# Nanobody edits against a Salinimicrobium cysteine-rich secretory protein

The target is a cysteine-rich secretory protein family protein from Salinimicrobium.

Target sequence: MACSEDAIEEDSFLPPVSEYSLLEVELLGLVNNYRKDHGMAELGRLQEISQQAQLHSLHMAGAKEICHHNFGSRLKALKEQVGAKAMGENVAQGYRTSEAFFKAWLNSPHHKKIMEEENTHFGISAIQAEDKTYVTLIFIRK

Starting nanobody, numbered sequentially along the chain: DVQLQESGGGLVQAGGSLRLSCAASGSIDDLLLIGWWRQAPGKEREFVARILNLAKITLADSVKGRFTISIDSAENTLALQMNRLKPEDTAVYYCFAIENSFYWGQGTQVTVSS

This is the structural model for those sequences.
């Protein structure tokens, strides 16, 4: 079954994103390194963005499929929480290393464009379910 | 931007010890990851040791039991204690950190003579 509209609504019990995994830390760094090497602004982290990414990565892991379902709801939440004016989103699954995820996005013109857009902050969540990792990377302009 | 500066490299006989230090321009407490990589002549850079989230220590298999990584909060420095050094430990050692981007030091040479 593809990703559904029945995704998790607002859940006050989700833990705050207080610690990033190695894969998450490395992938954020690879994106910013790429941006700096190409004359683009370094992005800052906001925990609120990573919390939205976590909700979506959990959703995709439960559905066992990547998707952009509920994109509008995430944007609305970030507009309210941190004053986001625009949002971009890259998702992926099934790679084993931060470099592999990053290269997959870099080799896709659509995903590459999202990593290159004028933004100010980003956040990430990588959720391992069984033998696959589901990653959501969200960019915003404030 | 984080600036990283290594010190403590040098020439040492096999079996000896060295302590490397890495000073950071900002607070080490703001870093998600800090650690050490090394590059021997003609080889690619390889991982040595890291601290993730200021708590989770990982060492490369080749240095386990011989190297210890630590943070000195009072000095705002990362340290790498290297004991029982071998000629194959000869390399330029780089301090490495991730806050929002990757940051590398300039490197310090370690040479282990047999």
């Amino acid at each position: 079954m593809a990703c559904s509209e029945d995704a998790i609504e607002e859940d006050s019990f989700l833990p705050p994103v207080s610690e990033y995994s190695l894969l998450e830390v490395e992938l954020l760094g690879l994106v910013n390194n790429y941006r700096k090497d190409h004359g683009m602004a370094e992005l800052g982290r906001l925990q609120e963005i990573s919390q939205q990414a976590q909700l979506h990565s959990l959703h995709m892991a439960g559905a066992k499929e990547i998707c952009h379902h509920n994109f509008g709801s995430r944007l609305k939440a970030l507009k309210e929480q941190v004053g986001a004016k625009a949002m971009g989103e890259n998702v992926a699954q099934g790679y084993r290393t931060s470099e592999a995820f990053f290269k997959a996005w870099l080799n896709s013109p659509h995903h590459k464009k999202i990593m290159e857009e004028e933004n100010t902050h980003f956040g990430i969540s990588a959720i391992q379910a069984e033998d696959k990792t589901y990653v959501t990377l969200i960019f915003i302009r404030k | 931007d984080v600036q990283l500066q290594e010190s403590g490299g040098g020439l040492v006989q096999a079996g000896g010890s060295l302590r490397l230090s890495c000073a950071a321009s900002g607070s080490i407490d703001d870093l998600l990851l800090i650690g050490w990589w090394r590059q021997a002549p003609g080889k690619e850079r390889e991982f040595v040791a890291r601290i993730l989230n200021l708590a989770k220590i990982t060492l490369a298999d080749s240095v386990k039991g011989r190297f210890t990584i630590s943070i000195d909060s009072a000095e705002n420095t990362l340290a790498l204690q290297m004991n029982r050094l071998k000629p194959e430990d000869t390399a330029v050692y780089y301090c490495f950190a991730i806050e929002n981007s990757f940051y590398w030091g300039q490197g310090t040479q370690v040479t282990v003579s047999s």

All the structures and binding effects described here come from computed predictions, not measurements.

## R50P

The starting design serves as the reference, and its R50, in CDR2, rests against the target's L22. Is there any binding benefit from R50P?

None is predicted. It is a large liability, and the binder has no reliable modelled position on the target. Proline cannot reach as far as arginine, and it may also distort the backbone.

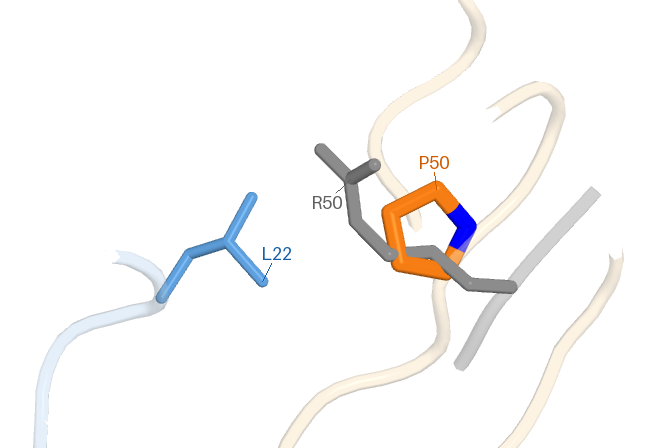
R50P beside the target's L22, with the old side chain in gray, the new one in orange and target residues in blue. Each close-up shows one of several predicted models, with close polar atoms joined by dashes; the text follows the consensus of the predictions, so the two can differ.

## N53F

The binder's N53, also in CDR2, touches the target's E19 and hydrogen-bonds to the backbone of Y20. Is N53F likely to make the binder stickier?

No, it is predicted to be far less sticky, and no convincing complex emerges. A phenyl ring cannot form hydrogen bonds as an amide does, and its bulk may fit poorly against this target loop.

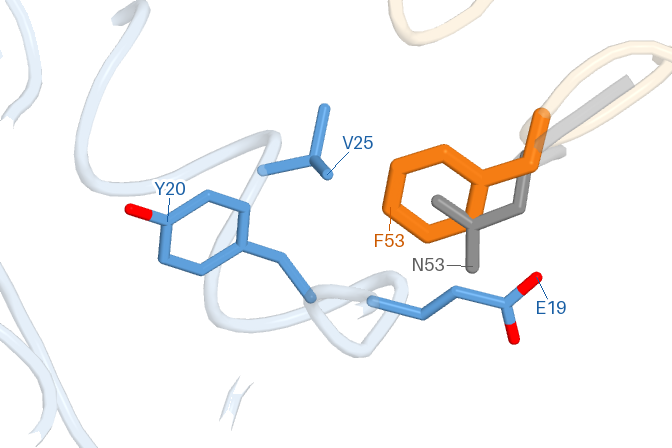
N53F with the target's E19, Y20 and V25.

## L52P

The binder's L52 lies against the target's S21, L22 and V25. Should L52P go into an affinity-maturation round?

No, it severely undermines predicted binding and leaves the docking uncertain. Proline probably gives up leucine's cover of a hydrophobic patch, and it may bend CDR2 as well.

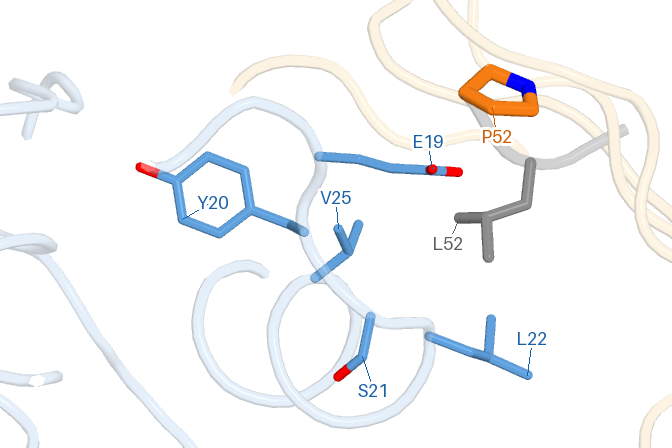
L52P near the target's S21, L22 and V25.

## I98Y

In CDR3, the binder's I98 meets V25 and E26 on a target helix. If the binder carried I98Y, would binding get stronger?

No, it is expected to weaken. The tyrosine keeps V25 and exchanges E26 for the target's L28 and G29. The binder's L33 picks up the target's L22 and V25, but its L52 loses V25 and its F102 loses L30. The ring seems to make room for itself at its neighbours' expense.

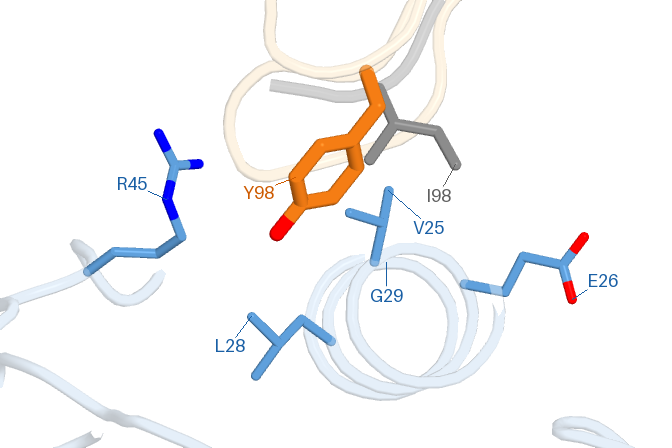
I98Y among the target's V25, E26, L28 and G29.

## L52S

The reference still has L52 covering the target's S21, L22 and V25. Does L52S undermine what the reference does well?

Yes, predicted binding falls sharply, with no dependable placement on the target. Serine is small and polar, and lacks proline's backbone constraint. The result with both suggests that leucine's hydrophobic bulk is what matters here.

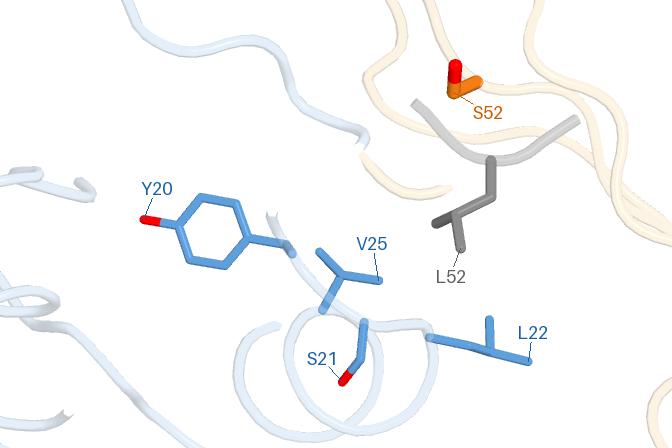
L52S with the target's S21, L22 and V25.

## N100W

The binder's N100, in CDR3, touches the target's E42 and hydrogen-bonds to R45, while its backbone hydrogen-bonds to the target's N32. Does N100W bring any binding benefit?

No, it is a predicted liability. Tryptophan retains the backbone bond and spreads across the target's E42, L43 and G44, and the binder's S101 gains contact with the target's N32. However, the bond to R45 disappears, as does the salt bridge from the binder's D1 to the target's K36. The extra surface apparently does not repay those polar losses.

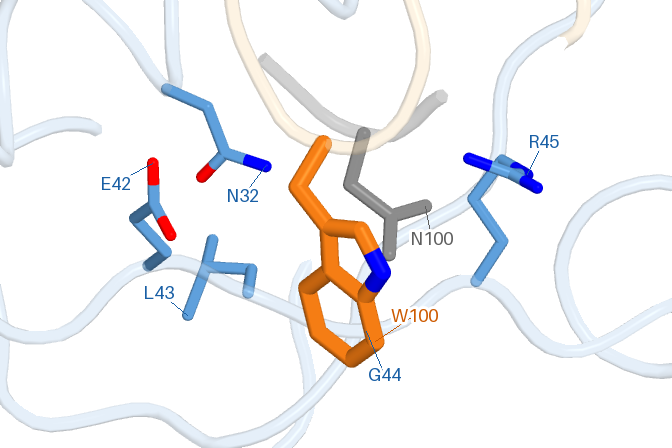
N100W beside the target's N32, E42, L43, G44 and R45.

## L32Q

In CDR1, the binder's L32 nestles against the target's Y20, V25 and R45. Would L32Q be likely to make the binder stickier?

No, the prediction is much weaker binding, without a trustworthy arrangement of the two proteins. Glutamine is close to leucine in size, but its polar tip probably suits this largely hydrophobic spot poorly.

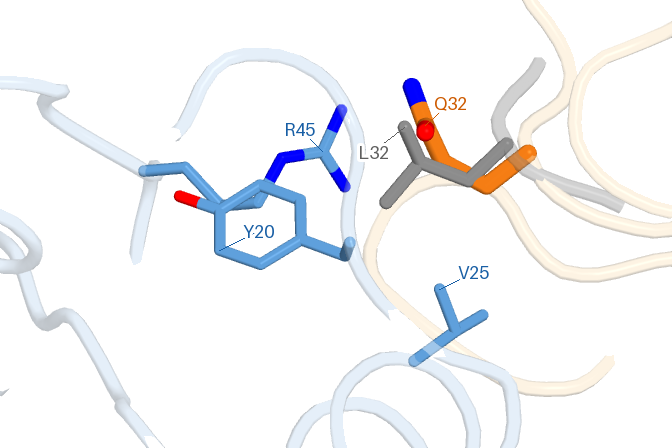
L32Q facing the target's Y20, V25 and R45.

## N100R

The binder's N100 contacts the target's E42 and hydrogen-bonds to its R45 and, through the binder's backbone, its N32. Should N100R go into an affinity-maturation round?

Yes, it boosts predicted binding, and this design becomes the reference. Arginine keeps the backbone bond to N32 and lies along the target's E42 and L43. The binder's S101 now touches the target's N32 and N33 and hydrogen-bonds to K36, although the binder's L32 leaves Y20.

The bond to R45 is lost here too, so that loss alone cannot explain the tryptophan result. A flexible, positive side chain may simply suit the surroundings of the acidic E42 better than a rigid ring does.

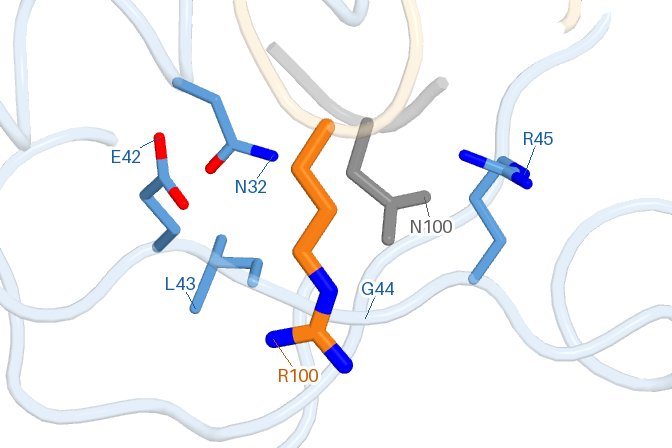
N100R with the target's N32, E42, L43 and R45.

## L32A

In the reference, which now carries N100R, the binder's L32 touches the target's V25 and R45. Would binding get stronger with L32A?

No, it is predicted to weaken greatly. Alanine still meets V25 but falls short of R45. A new hydrogen bond involving the backbone at the binder's F102 and the target's N33 does not compensate. A methyl group is probably too small to fill leucine's space.

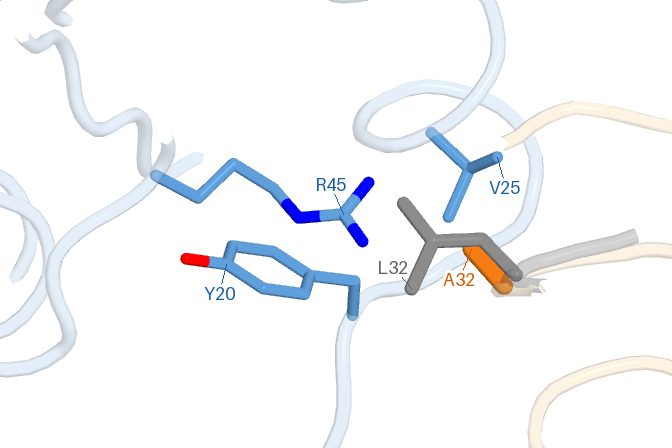
L32A near the target's Y20, V25 and R45.

## I98F

The binder's I98 sits on the target's V25 and E26. Does I98F undercut what the reference already achieves?

Yes, by a wide predicted margin. Like tyrosine, phenylalanine contacts the target's V25, L28 and G29, while the binder's L52 loses V25 and its F102 loses L30. The binder's R100 also leaves L43, although its L32 regains Y20 and its F102 touches E26. Both rings disturb the same neighbours, which points to aromatic bulk as the problem rather than tyrosine's hydroxyl.

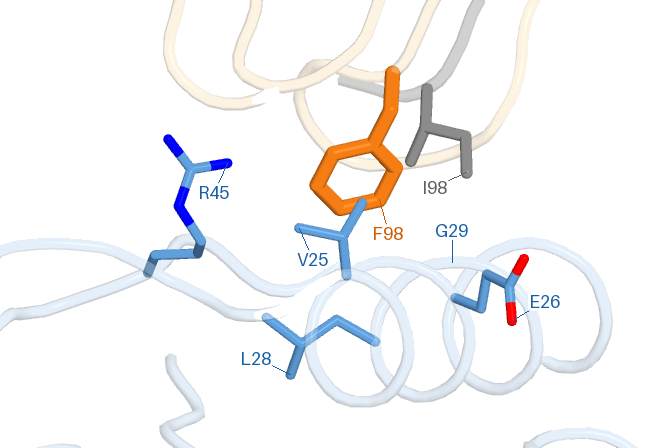
I98F against the target's V25, E26, L28 and G29.

## F102L

The binder's F102, in CDR3, lies over G29, L30 and N33 of the target helix. Is any binding benefit gained from F102L?

None, and the predicted cost is large. Leucine only grazes G29 and N33. The binder's R100 also loses the target's L43, and its S101 loses the hydrogen bond to K36. Glycine leaves an open patch on a helix, and a broad, flat ring probably covers it better than a branched chain.

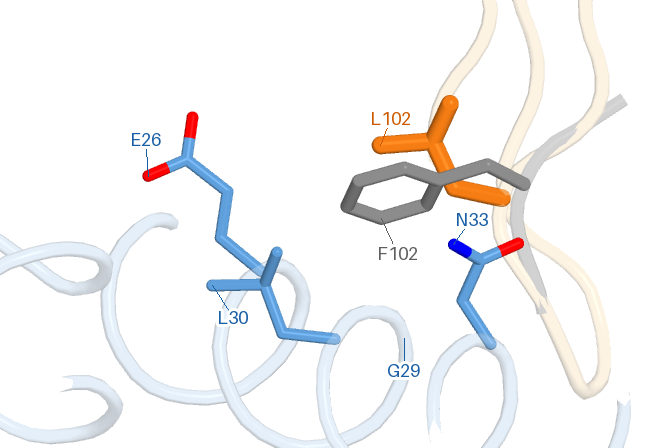
F102L over the target's G29, L30 and N33.

## L32V

The binder's L32 spans the target's V25 and R45. Is L32V likely to make the binder stickier?

No, it is predicted to be less sticky, though the drop is smaller than with alanine. Valine holds V25 and misses R45. Elsewhere, the binder's L33 meets the target's L22, its L52 meets S21, and its F102 gains the backbone hydrogen bond with N33. Valine seems to replace some of leucine's bulk without matching its reach.

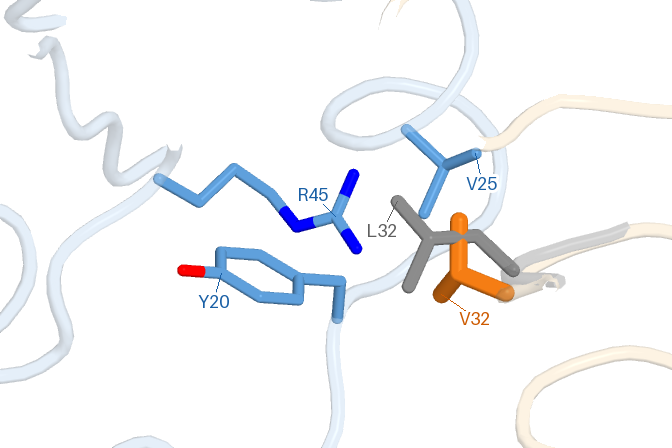
L32V with the target's Y20, V25 and R45.

## N53K

The binder's N53 rests on the target's E19 and hydrogen-bonds to the Y20 backbone. Does N53K belong in an affinity-maturation round?

No, it badly undermines predicted binding. Despite the acidic E19 nearby, lysine makes no lasting contact with the target. The binder's L54 touches E19 instead, and its R100 slips off the target's L43. An opposite charge nearby does not guarantee a salt bridge, and lysine apparently cannot stand in for the amide.

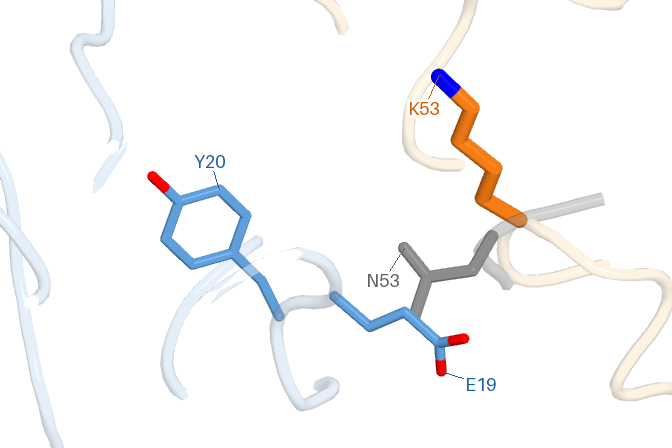
N53K beside the target's E19 and Y20.

## L32F

The reference retains L32 against the target's V25 and R45. If the binder carried L32F, would it bind more strongly?

No, binding is expected to be far weaker, and the model settles on no credible complex. The ring may be too wide for the space. With smaller, polar and larger replacements all faring worse, this site appears to select for leucine's shape as well as its hydrophobicity.

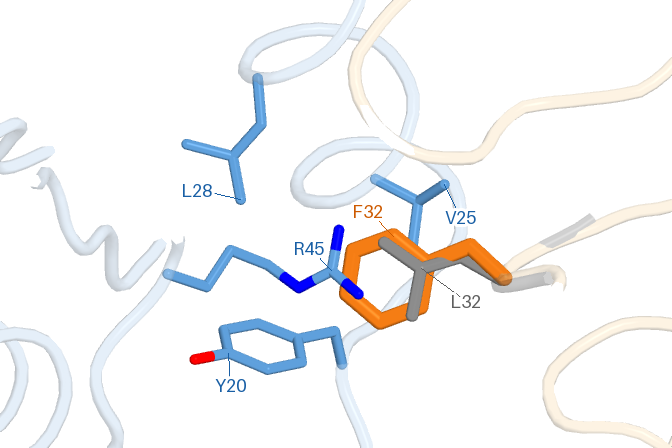
L32F among the target's Y20, V25, L28 and R45.

## N53Q

The binder's N53 contacts the target's E19 and hydrogen-bonds to the backbone of Y20. Does N53Q undermine what the reference does well?

No, it builds on it. Predicted binding improves, and the design with both N100R and N53Q becomes the reference. Glutamine preserves the hydrogen bond and leans on Y20 in place of E19, while the binder's L52 gains the target's S21. The extra methylene probably lets the same amide chemistry sit more snugly against the loop.

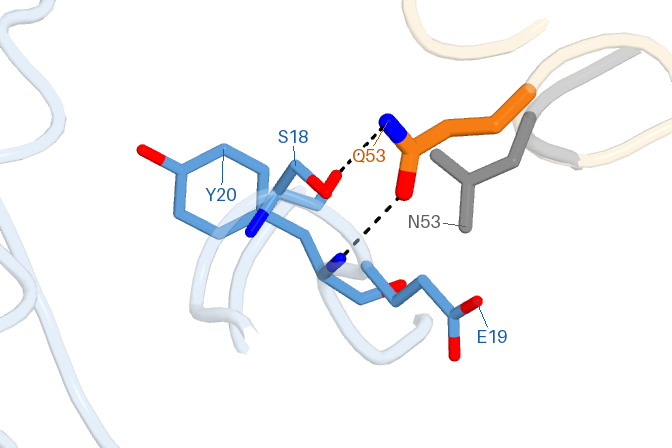
N53Q with the target's S18, E19 and Y20.

## R50G

The binder's R50 touches the target's L22. Does binding benefit at all from R50G?

No, this step is a major predicted liability, and the binder's placement becomes unreliable. Glycine and proline have opposite effects on backbone flexibility, yet both remove the long side chain. Arginine's stem may cover L22 or support nearby binder residues, though its modest contact does not fully explain so large a loss.

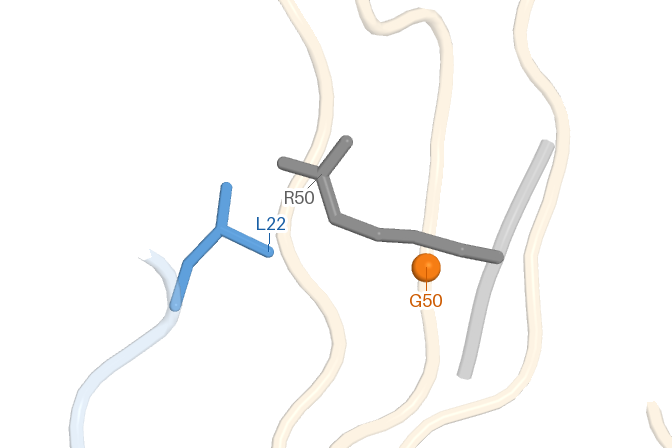
R50G opposite the target's L22.

## Q53W

The reference's Q53 lies against the target's Y20 and hydrogen-bonds to its backbone. Is Q53W likely to leave the binder stickier?

No, it is predicted to be much less sticky. Tryptophan touches both E19 and Y20 and still forms the hydrogen bond, while the binder's L52 loses the target's S21. These contacts hardly account for the size of the drop. Together with the phenylalanine result, it suggests that a ring fits badly here even when the bond survives.

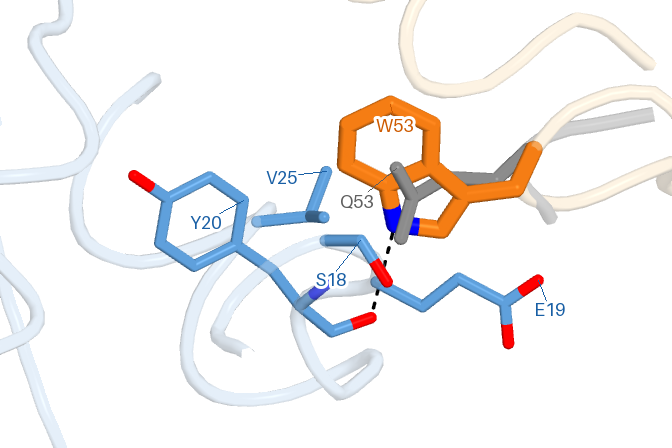
Q53W near the target's S18, E19 and Y20.

## R100W

In the current reference, R100 lies along the target's E42 and L43, hydrogen-bonds to the E42 backbone, and uses its own backbone to bond to the target's N32. Should R100W go into an affinity-maturation round?

No, it strongly undermines predicted binding. Tryptophan keeps the N32 bond and again covers the target's E42, L43 and G44, but the bond to the E42 backbone is gone. It now trails both asparagine and arginine, which suggests that polar interactions count for more here than added surface.

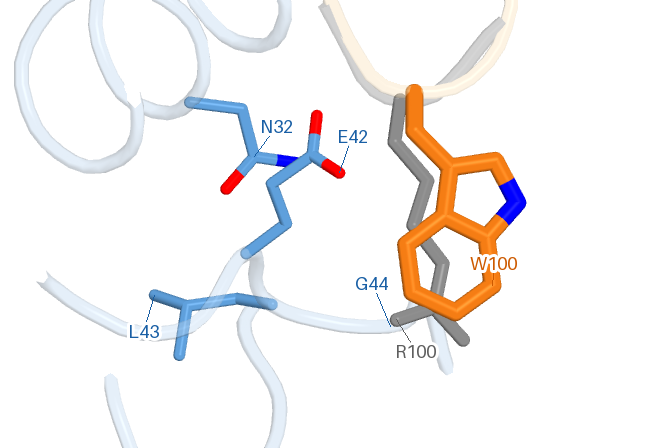
R100W with the target's N32, E42, L43 and G44.

## Which design comes out best?

The best design carries N53Q and N100R. Its predicted binding is far better than that of the starting design, and its modelled interface is moderately confident.

Final sequence: DVQLQESGGGLVQAGGSLRLSCAASGSIDDLLLIGWWRQAPGKEREFVARILQLAKITLADSVKGRFTISIDSAENTLALQMNRLKPEDTAVYYCFAIERSFYWGQGTQVTVSS

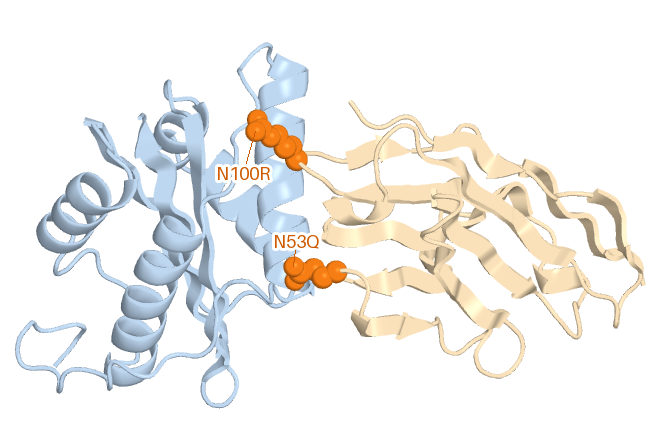
The whole final complex, with the target in pale blue, the binder in pale orange and the side chains changed by N53Q and N100R as orange spheres.

## What does this target want from a binder?

The predictions favor closely fitted hydrophobic side chains along the target helix from L22 to N33. The binder's L32, L52 and I98 converge on the target's V25, and its F102 covers G29, L30 and N33. That means leucine at 32 and 52, a compact aliphatic residue at 98 and an aromatic ring at 102. The binder's R50, beside the target's L22, is also worth keeping.

At the flanking target loops, they favor flexible polar side chains: glutamine at binder position 53 for the Y20 backbone, and arginine at 100 for E42 and L43. The binder's D1, E99 and S101 add modelled polar links to the target's K36, R45 and E42 respectively, though no step tests them directly.

They disfavor aromatic rings at binder positions 32, 53, 98 and 100, smaller residues at 32, 50, 52 and 102, polar residues at 32 and 52, proline at 50 and 52, and lysine at 53. A side chain that touches more of this target is not necessarily predicted to bind it better.